Scientist: The target is a PaaI family thioesterase from Candidatus Aeolococcaceae.

Target sequence: MSDPIGTTIDEAELDLLAGSEFLRLLGCHFDEAGPTRMTGWLEVGPQHHQPFGLLHGGVLASVVETFASVGAWLAVRDSGRSAVGVANSTDFLRSTSSGRLDVVAAAVFQGRSQQLWDVTITRSTDGRDVARGRVRLQNIDSR

Starting minibinder: LSFVDLANVVQQLRDEIYDSIREARELGDRVRYFPYYDKKRGKTFLAVLRVEKSGKATLTVYEL

Predicted complex (target, then binder):
């Protein structure tokens, strides 16, 4: 299937998808990406560990933020807007130190000014919740 | 182009794209091309980086 028109992104959008050293450190992979739903995964490695060898809670919150932010951006980019996170509440439910985590994000509310997204992170091995988060995002003009 | 494909291309070409933006701003190059074959998905892409005189950068990704 060819795409003769292409998809154009600016530098801010490039940064959202791949750009910062922080996002590279997280190592998120996207399987599904749309304006109301995101899915994907990451592989937990040494770069994600807190000092005692368990997955750092901040990594989980950052993955929650990342998936919500990309989904929220997809919801508004066709109207010339972007979305920035203004609150992130992530509960850390189970410890883990390695292996694949699966991520599902879904829009809860998408108004003119703000969006609310729920994100669940589970272990691939047993399907149990590792984290659950909710992100509130502010839609902004990206021109 | 699907957003999953876009994200994958951008993530895989990250270092090359950012290095090229820096170089284009220093040297005045305006356009750079990055072909990319995604073996896992069996798809071929072309990413085209454009940097304006102002330094503003845009990237357009095509599936070939």
């Amino acid at each position: 299937m060819s795409d003769p028109i292409g998809t154009t992104i600016d530098e801010a959008e490039l940064d959202l998808l791949a750009g910062s050293e922080f996002l590279r450190l997280l190592g998120c992979h996207f399987d599904e990406a749309g304006p109301t739903r995101m899915t994907g995964w990451l592989e937990v490695g040494p770069q994600h560990h807190q000092p005692f060898g368990l997955l750092h809670g901040g990594v989980l919150a950052s993955v929650v933020e990342t998936f919500a932010s990309v989904g929220a951006w997809l919801a508004v980019r066709d109207s010339g807007r972007s979305a920035v996170g203004v609150a992130n509440s992530t509960d850390f439910l189970r410890s883990t130190s390695s292996g694949r985590l699966d991520v599902v994000a879904a829009a809860v509310f998408q108004g003119r000014s703000q969006q609310l997204w729920d994100v669940t992170i589970t272990r691939s091995t047993d399907g149990r919740d590792v984290a659950r988060g909710r992100v509130r995002l502010q839609n902004i003009d990206s021109r | 182009l699907s957003f999953v494909d876009l994200a994958n291309v951008v993530q895989q070409l990250r270092d090359e794209i950012y290095d090229s933006i820096r170089e284009a701003r220093e040297l005045g190059d305006r356009v750079r091309y990055f072909p990319y074959y995604d073996k896992k998905r069996g798809k071929t892409f072309l990413a085209v980086l454009r940097v304006e005189k102002s330094g503003k950068a845009t990237l357009t990704v095509y599936e070939l």

Colleague: All structures and binding outcomes here are computed by a model, not measured.

Scientist: Would changing the binder's Val4 to Thr help or hurt the interaction?

Colleague: Help, the model predicts. In the first helix, Val4 only grazes the target's Phe30 and Asp31. Thr packs against the target's Glu32 and hydrogen bonds to its Ala33 backbone, so a hydroxyl probably suits this exposed backbone. This mutant becomes the incumbent, the design to beat.

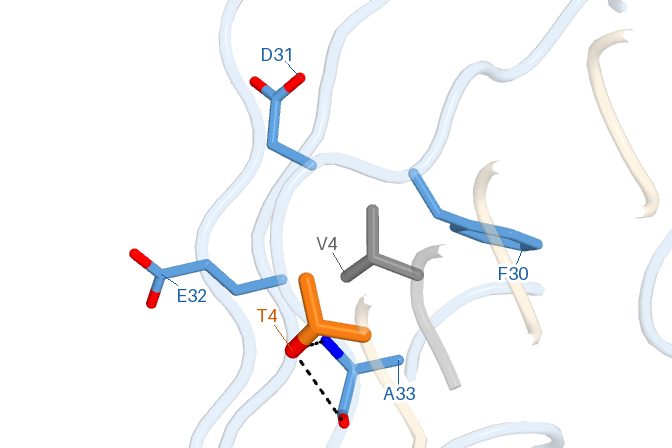
Val4 to Thr beside target Phe30 through Ala33, with the old side chain gray, the new one orange and target residues blue. Throughout, dashed lines are the polar contacts of just the one model drawn; the text follows the consensus of the predictions, so the two can differ.

Scientist: Is Ala57 to Val an upgrade?

Colleague: No, more of a predicted sidegrade. This residue in the binder's third strand keeps its backbone hydrogen bond to the target's Glu11. Val adds packing there to little effect, so Ala stays.

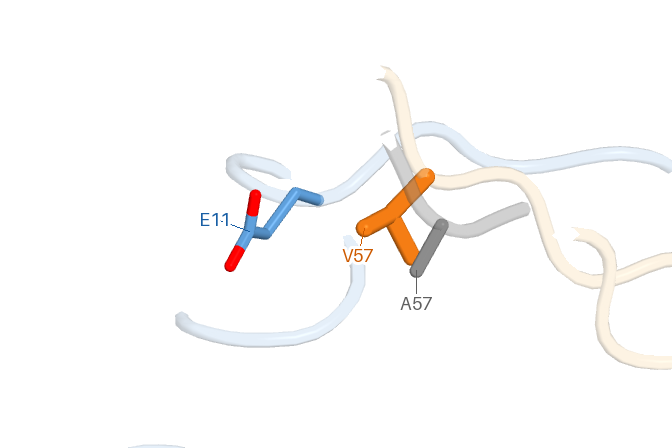
Ala57 to Val beside target Glu11.

Scientist: Suppose someone swapped Val61 to Ile. Would that be an upgrade for binding?

Colleague: No, a large predicted downgrade. Either residue pairs its backbone with the target's Thr7, but elsewhere the binder's Ala7, Tyr18 and Thr60 lose packing. The extra carbon may disturb how helix and strand sit together, though the local contact doesn't explain it.

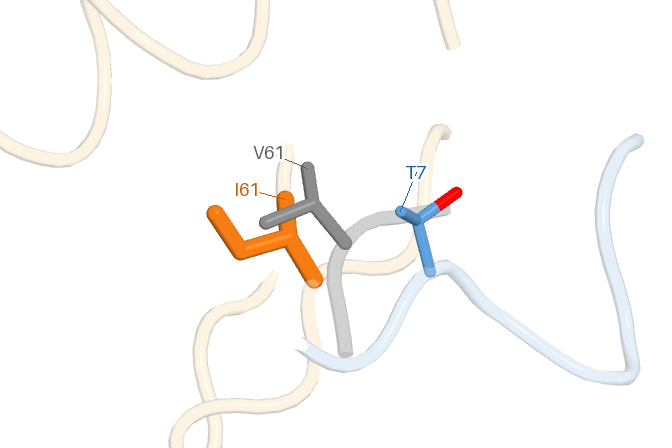
Val61 to Ile beside target Thr7.

Scientist: Would Arg25 to Glu with Val61 to Ser help or hurt?

Colleague: Hurt badly, with no reliable binding pose predicted. The helix's Arg25 forms a salt bridge with the target's Glu11, which Glu could repel, and Ser favors a strand less than Val does. Either mutation could be responsible.

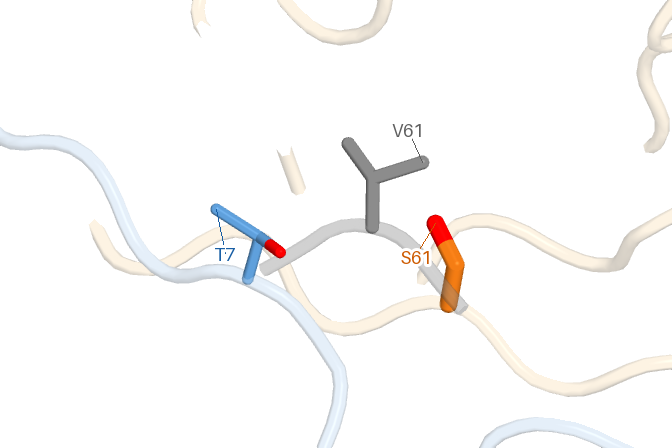
Val61 to Ser near target Thr7, with the mutant overlaid on the earlier pose.

Scientist: Is Arg14 to Tyr with Tyr62 to Val an upgrade?

Colleague: No, a steep predicted downgrade, and the model cannot place the binder confidently. The helix's Arg14 packs on the target's Ala18 and hydrogen bonds to its backbone, while the strand's Tyr62 covers target Met1, Pro4, Ile5 and Gly6. Tyr may fit poorly and Val offers less surface, but their effects can't be separated.

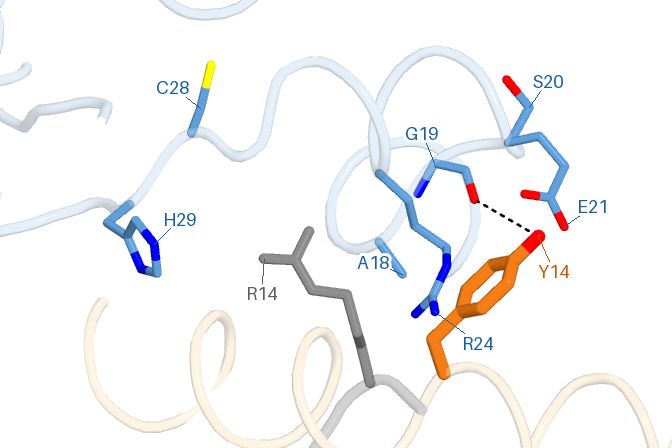
Arg14 to Tyr near target Ala18, Gly19 and Arg24.

Scientist: Suppose we swap Val10 to Lys. Would binding improve?

Colleague: No, it is predicted to be far worse, without a convincing pose. Val10 sits on the helix against the target's Leu14, Leu17 and Ala18. Lys would presumably bury a long, charged side chain in that hydrophobic patch.

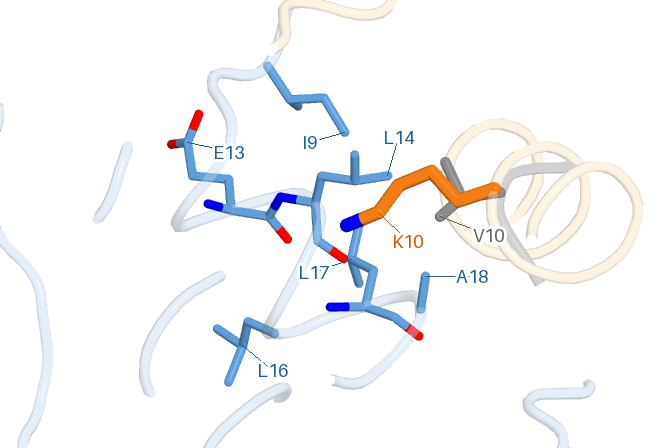
Val10 to Lys near target Leu14, Leu17 and Ala18, with the mutant overlaid on the earlier pose.

Scientist: Would Ala57 to Ser help or hurt?

Colleague: Neither, really, in the prediction. Ser keeps the backbone pairing with the target's Glu11 and adds another hydrogen bond to it. That may merely replace a bond to water, and the incumbent stands.

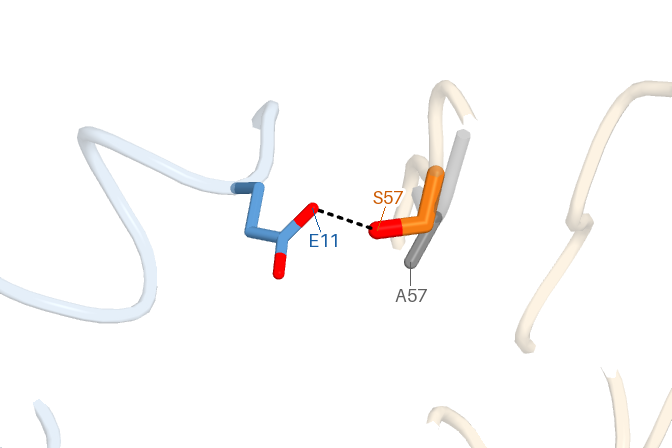
Ala57 to Ser beside target Glu11.

Scientist: Is Tyr18 to His an upgrade?

Colleague: No, a large predicted downgrade. From the helix, Tyr packs on the target's Leu14 and hydrogen bonds to its Asp15. His instead contacts target Gly19, Ser20 and Arg24, and the binder's Arg25 loses its salt bridge. The shorter ring apparently cannot anchor this stretch in the same place.

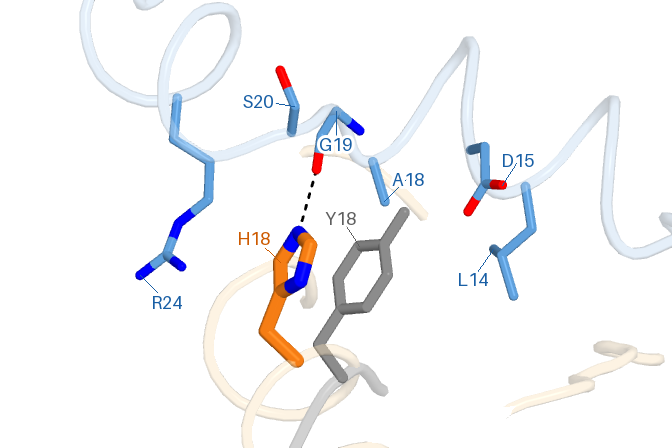
Tyr18 to His among target Leu14, Asp15, Gly19, Ser20 and Arg24.

Scientist: Suppose Thr58 to Lys goes in. Is that better for binding?

Colleague: No, the model calls it a wash. On the strand, Thr only brushes the target's Thr8, Ile9 and Asp10. Lys packs on Thr8 but forms no salt bridge with Asp10, and it isn't kept.

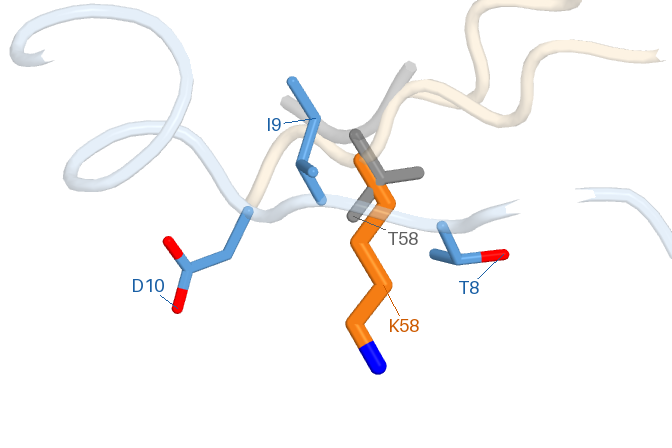
Thr58 to Lys beside target Thr8, Ile9 and Asp10.

Scientist: Would Phe3 to Asp help or hurt?

Colleague: Help, according to the prediction. Phe lies against the target's Leu74 and Arg77. Asp keeps Leu74 and picks up target Ala33 and Gly34, while the binder's Leu6 gains packing on target Thr7. No salt bridge appears, so perhaps the smaller residue lets the helix settle, and its charge suits a helix's first turn. This is the new incumbent.

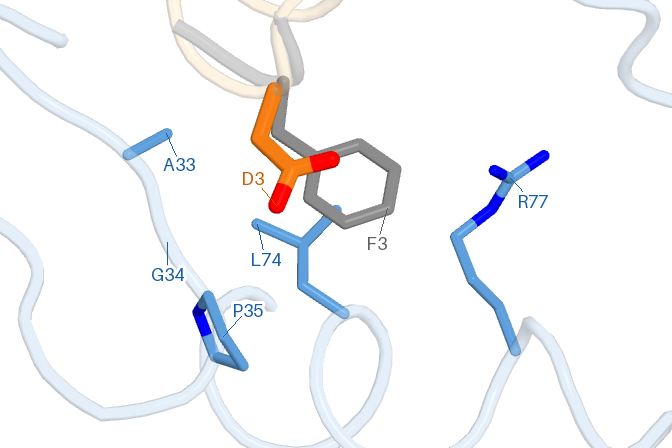
Phe3 to Asp near target Ala33, Gly34, Leu74 and Arg77.

Scientist: Is Val10 to Ile an upgrade?

Colleague: No, a predicted downgrade. Ile adds the target's Ile9 and Ala18 to the Leu14 and Leu17 that Val touches, but the binder's Gln11 loses a hydrogen bond to the Leu17 backbone. The patch seems to have little spare room, even for a hydrophobic residue.

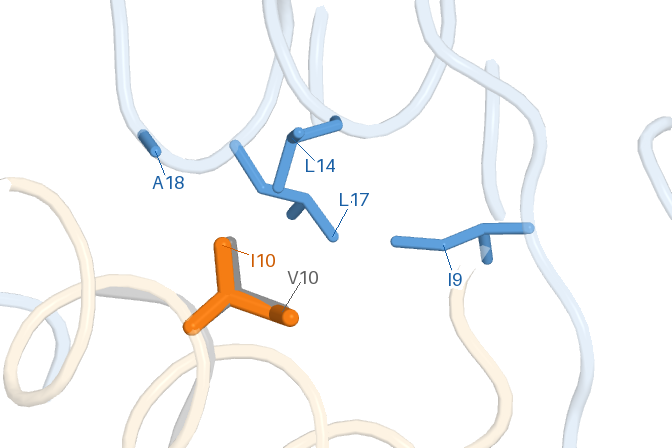
Val10 to Ile among target Ile9, Leu14, Leu17 and Ala18.

Scientist: Suppose someone combined Ala7 to Val with Ala57 to Val. Would that be an upgrade?

Colleague: Yes, a predicted upgrade, and both enter the incumbent. On the helix, Ala7 touches only the target's Phe30, whereas Val also reaches its Leu17 and Ala33, plausibly filling a hydrophobic hollow. Val57 packs and pairs with target Glu11, which Ala57 by now hardly touches. Val57 alone made little difference earlier, which points toward Val7, but Val7 isn't tested alone.

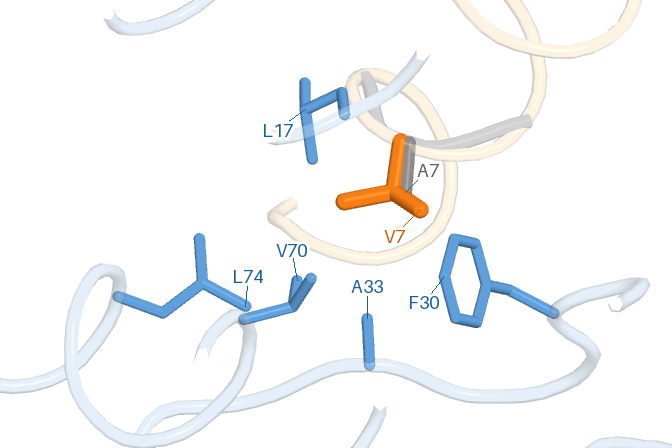
Ala7 to Val near target Leu17, Phe30 and Ala33.

Scientist: Would Leu59 to Val help or hurt?

Colleague: Hurt a great deal, the model says. Leu packs on the target's Ile9 and pairs with its backbone. Val pairs with target Thr7 instead, suggesting that the strand slips by two residues. Leu's longer side chain may hold the alignment.

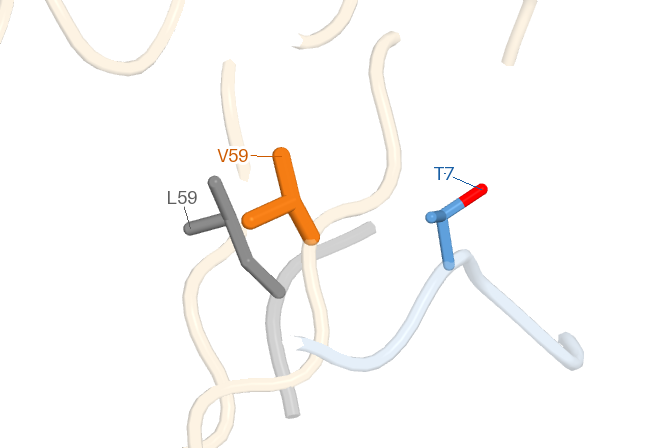
Leu59 to Val beside target Thr7, with the old binder overlaid on the new pose.

Scientist: Is Asp15 to Tyr with Glu63 to Leu an upgrade?

Colleague: No, a predicted sidegrade, so neither is kept. On the helix, Tyr15 trades a salt bridge with the target's Arg24 for packing against it, and the binder's Arg14 no longer sits close to that like charge. Those effects may cancel. On the strand, Leu63 retains Glu's backbone bond to target Asp3.

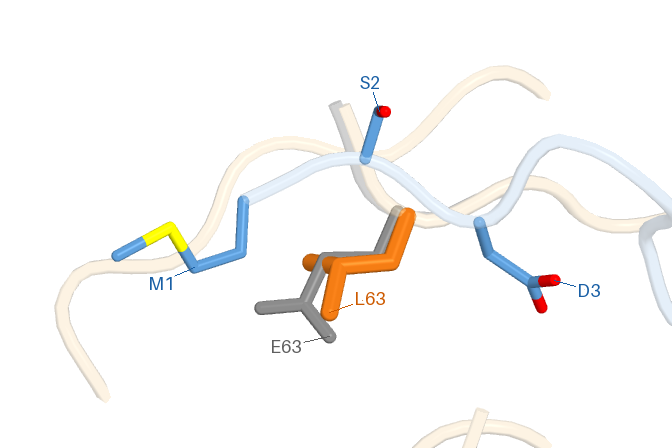
Glu63 to Leu beside target Met1, Ser2 and Asp3.

Scientist: Suppose we make Leu64 to Val. Would binding benefit?

Colleague: No, it is expected to be a wash. The binder's terminal Leu rests on the target's Met1, while Val finds no lasting partner. Contact between chain ends probably counts for little, and Leu stays.

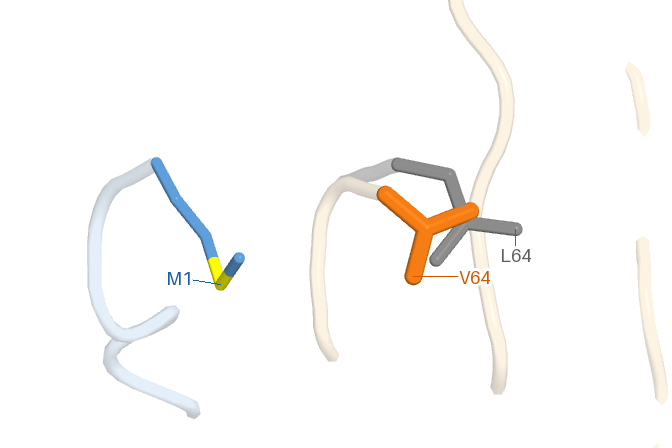
Leu64 to Val near target Met1.

Scientist: Would Leu6 to Glu help or hurt?

Colleague: Hurt severely, by the prediction. This helix Leu packs on the target's Thr7 and Ile9. Glu keeps Thr7 but loses Ile9, and both it and the binder's Asp3 form salt bridges with target Arg77. The binder's Leu1 also loses its contacts. Charge pairing apparently cannot replace the hydrophobic fit.

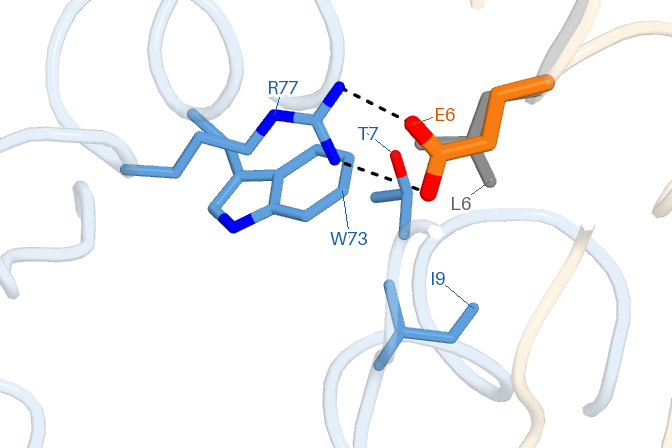
Leu6 to Glu among target Thr7, Ile9, Trp73 and Arg77.

Scientist: Is Thr4 to Ala an upgrade?

Colleague: No, a predicted downgrade. Ala gives up the packing on the target's Glu32 and the hydrogen bond to its Ala33, which it only skims. Since Thr also beats the similarly shaped Val, its hydroxyl likely matters.

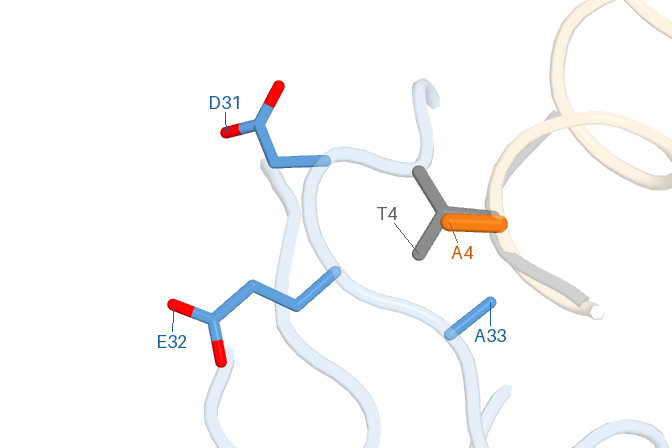
Thr4 to Ala beside target Asp31, Glu32 and Ala33.

Scientist: Suppose someone introduced Asp3 to Gln and Gln11 to Met. Would that be an upgrade?

Colleague: No, a downgrade in predicted binding. Gln3 gains a hydrogen bond to the target's Leu74 backbone but leaves its Ala33 and Gly34. Further along the helix, Met11 still packs on target Phe30 but cannot reproduce Gln's hydrogen bonds to the Cys28 and Phe30 backbone. Either loss could matter.

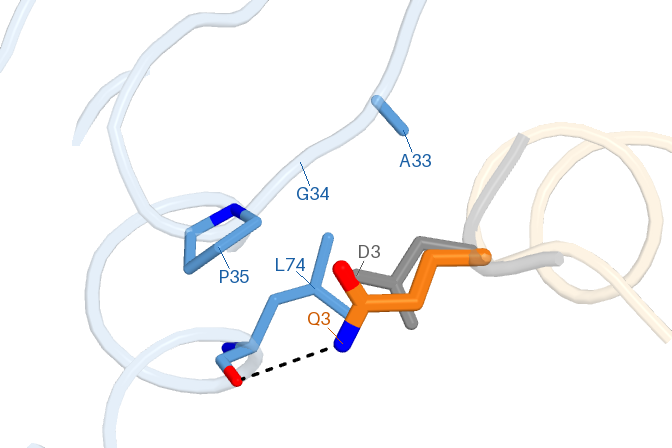
Asp3 to Gln near target Ala33, Gly34 and Leu74.

Scientist: Would Arg14 to Trp with Arg25 to Asp help or hurt?

Colleague: Hurt, the model predicts. Trp14 keeps the target's Ala18 and exchanges its Arg24 for Leu14 and Gly19, possibly crowding out the binder's Ile17 and Tyr18, which both lose contact with Leu14. Asp25 forfeits the salt bridge to target Glu11. The blame can't be divided.

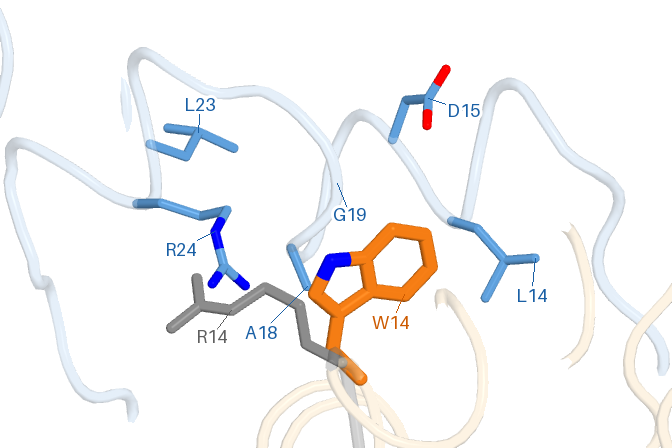
Arg14 to Trp near target Leu14, Ala18, Gly19 and Arg24.

Scientist: Which design comes out best?

Colleague: The incumbent carrying Phe3 to Asp, Val4 to Thr, Ala7 to Val and Ala57 to Val. Its modelled interface is confident, and its predicted binding is far better than the starting design's.

Final sequence: LSDTDLVNVVQQLRDEIYDSIREARELGDRVRYFPYYDKKRGKTFLAVLRVEKSGKVTLTVYEL

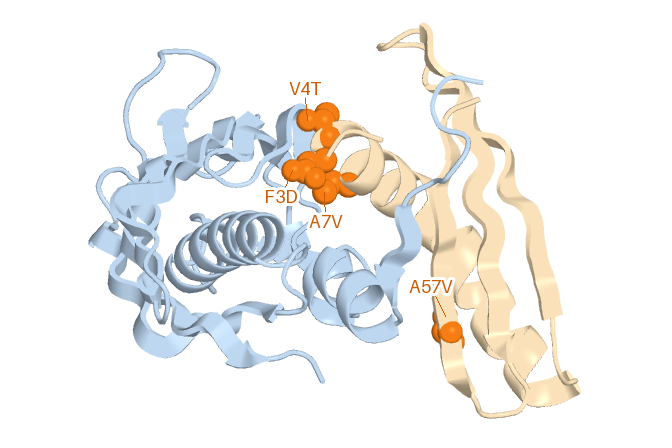
The final complex, with the target pale blue, the binder pale orange and the side chains that differ from the start as orange spheres.

Scientist: So what does this target want from a binder?

Colleague: The predictions favor a strand paired with the target's N-terminal stretch, beside a closely fitted helix. The strand does best keeping Leu59 against target Ile9 and Val61 opposite target Thr7. Tyr62 covers target Pro4 through Gly6, though it is never changed alone. Binder positions 57, 58 and 64 look tolerant.

On the helix, the predictions favor hydrophobic residues of the right size: Leu6, Val10 and probably Val7, against the target's Ile9, Leu17 and Phe30. Around them belong a small Asp3, the hydroxyl of Thr4 for the target's Ala33 backbone, and Tyr18 for its Leu14 and Asp15. The binder's Gln11, Arg14 and Arg25 seem worth keeping, though that evidence comes from paired mutations.

They disfavor charge at binder positions 6 and 10, extra bulk at 10 and 61, and shorter side chains at 4, 18 and 59. An added contact is a poor trade if it unseats the helix or shifts the strand.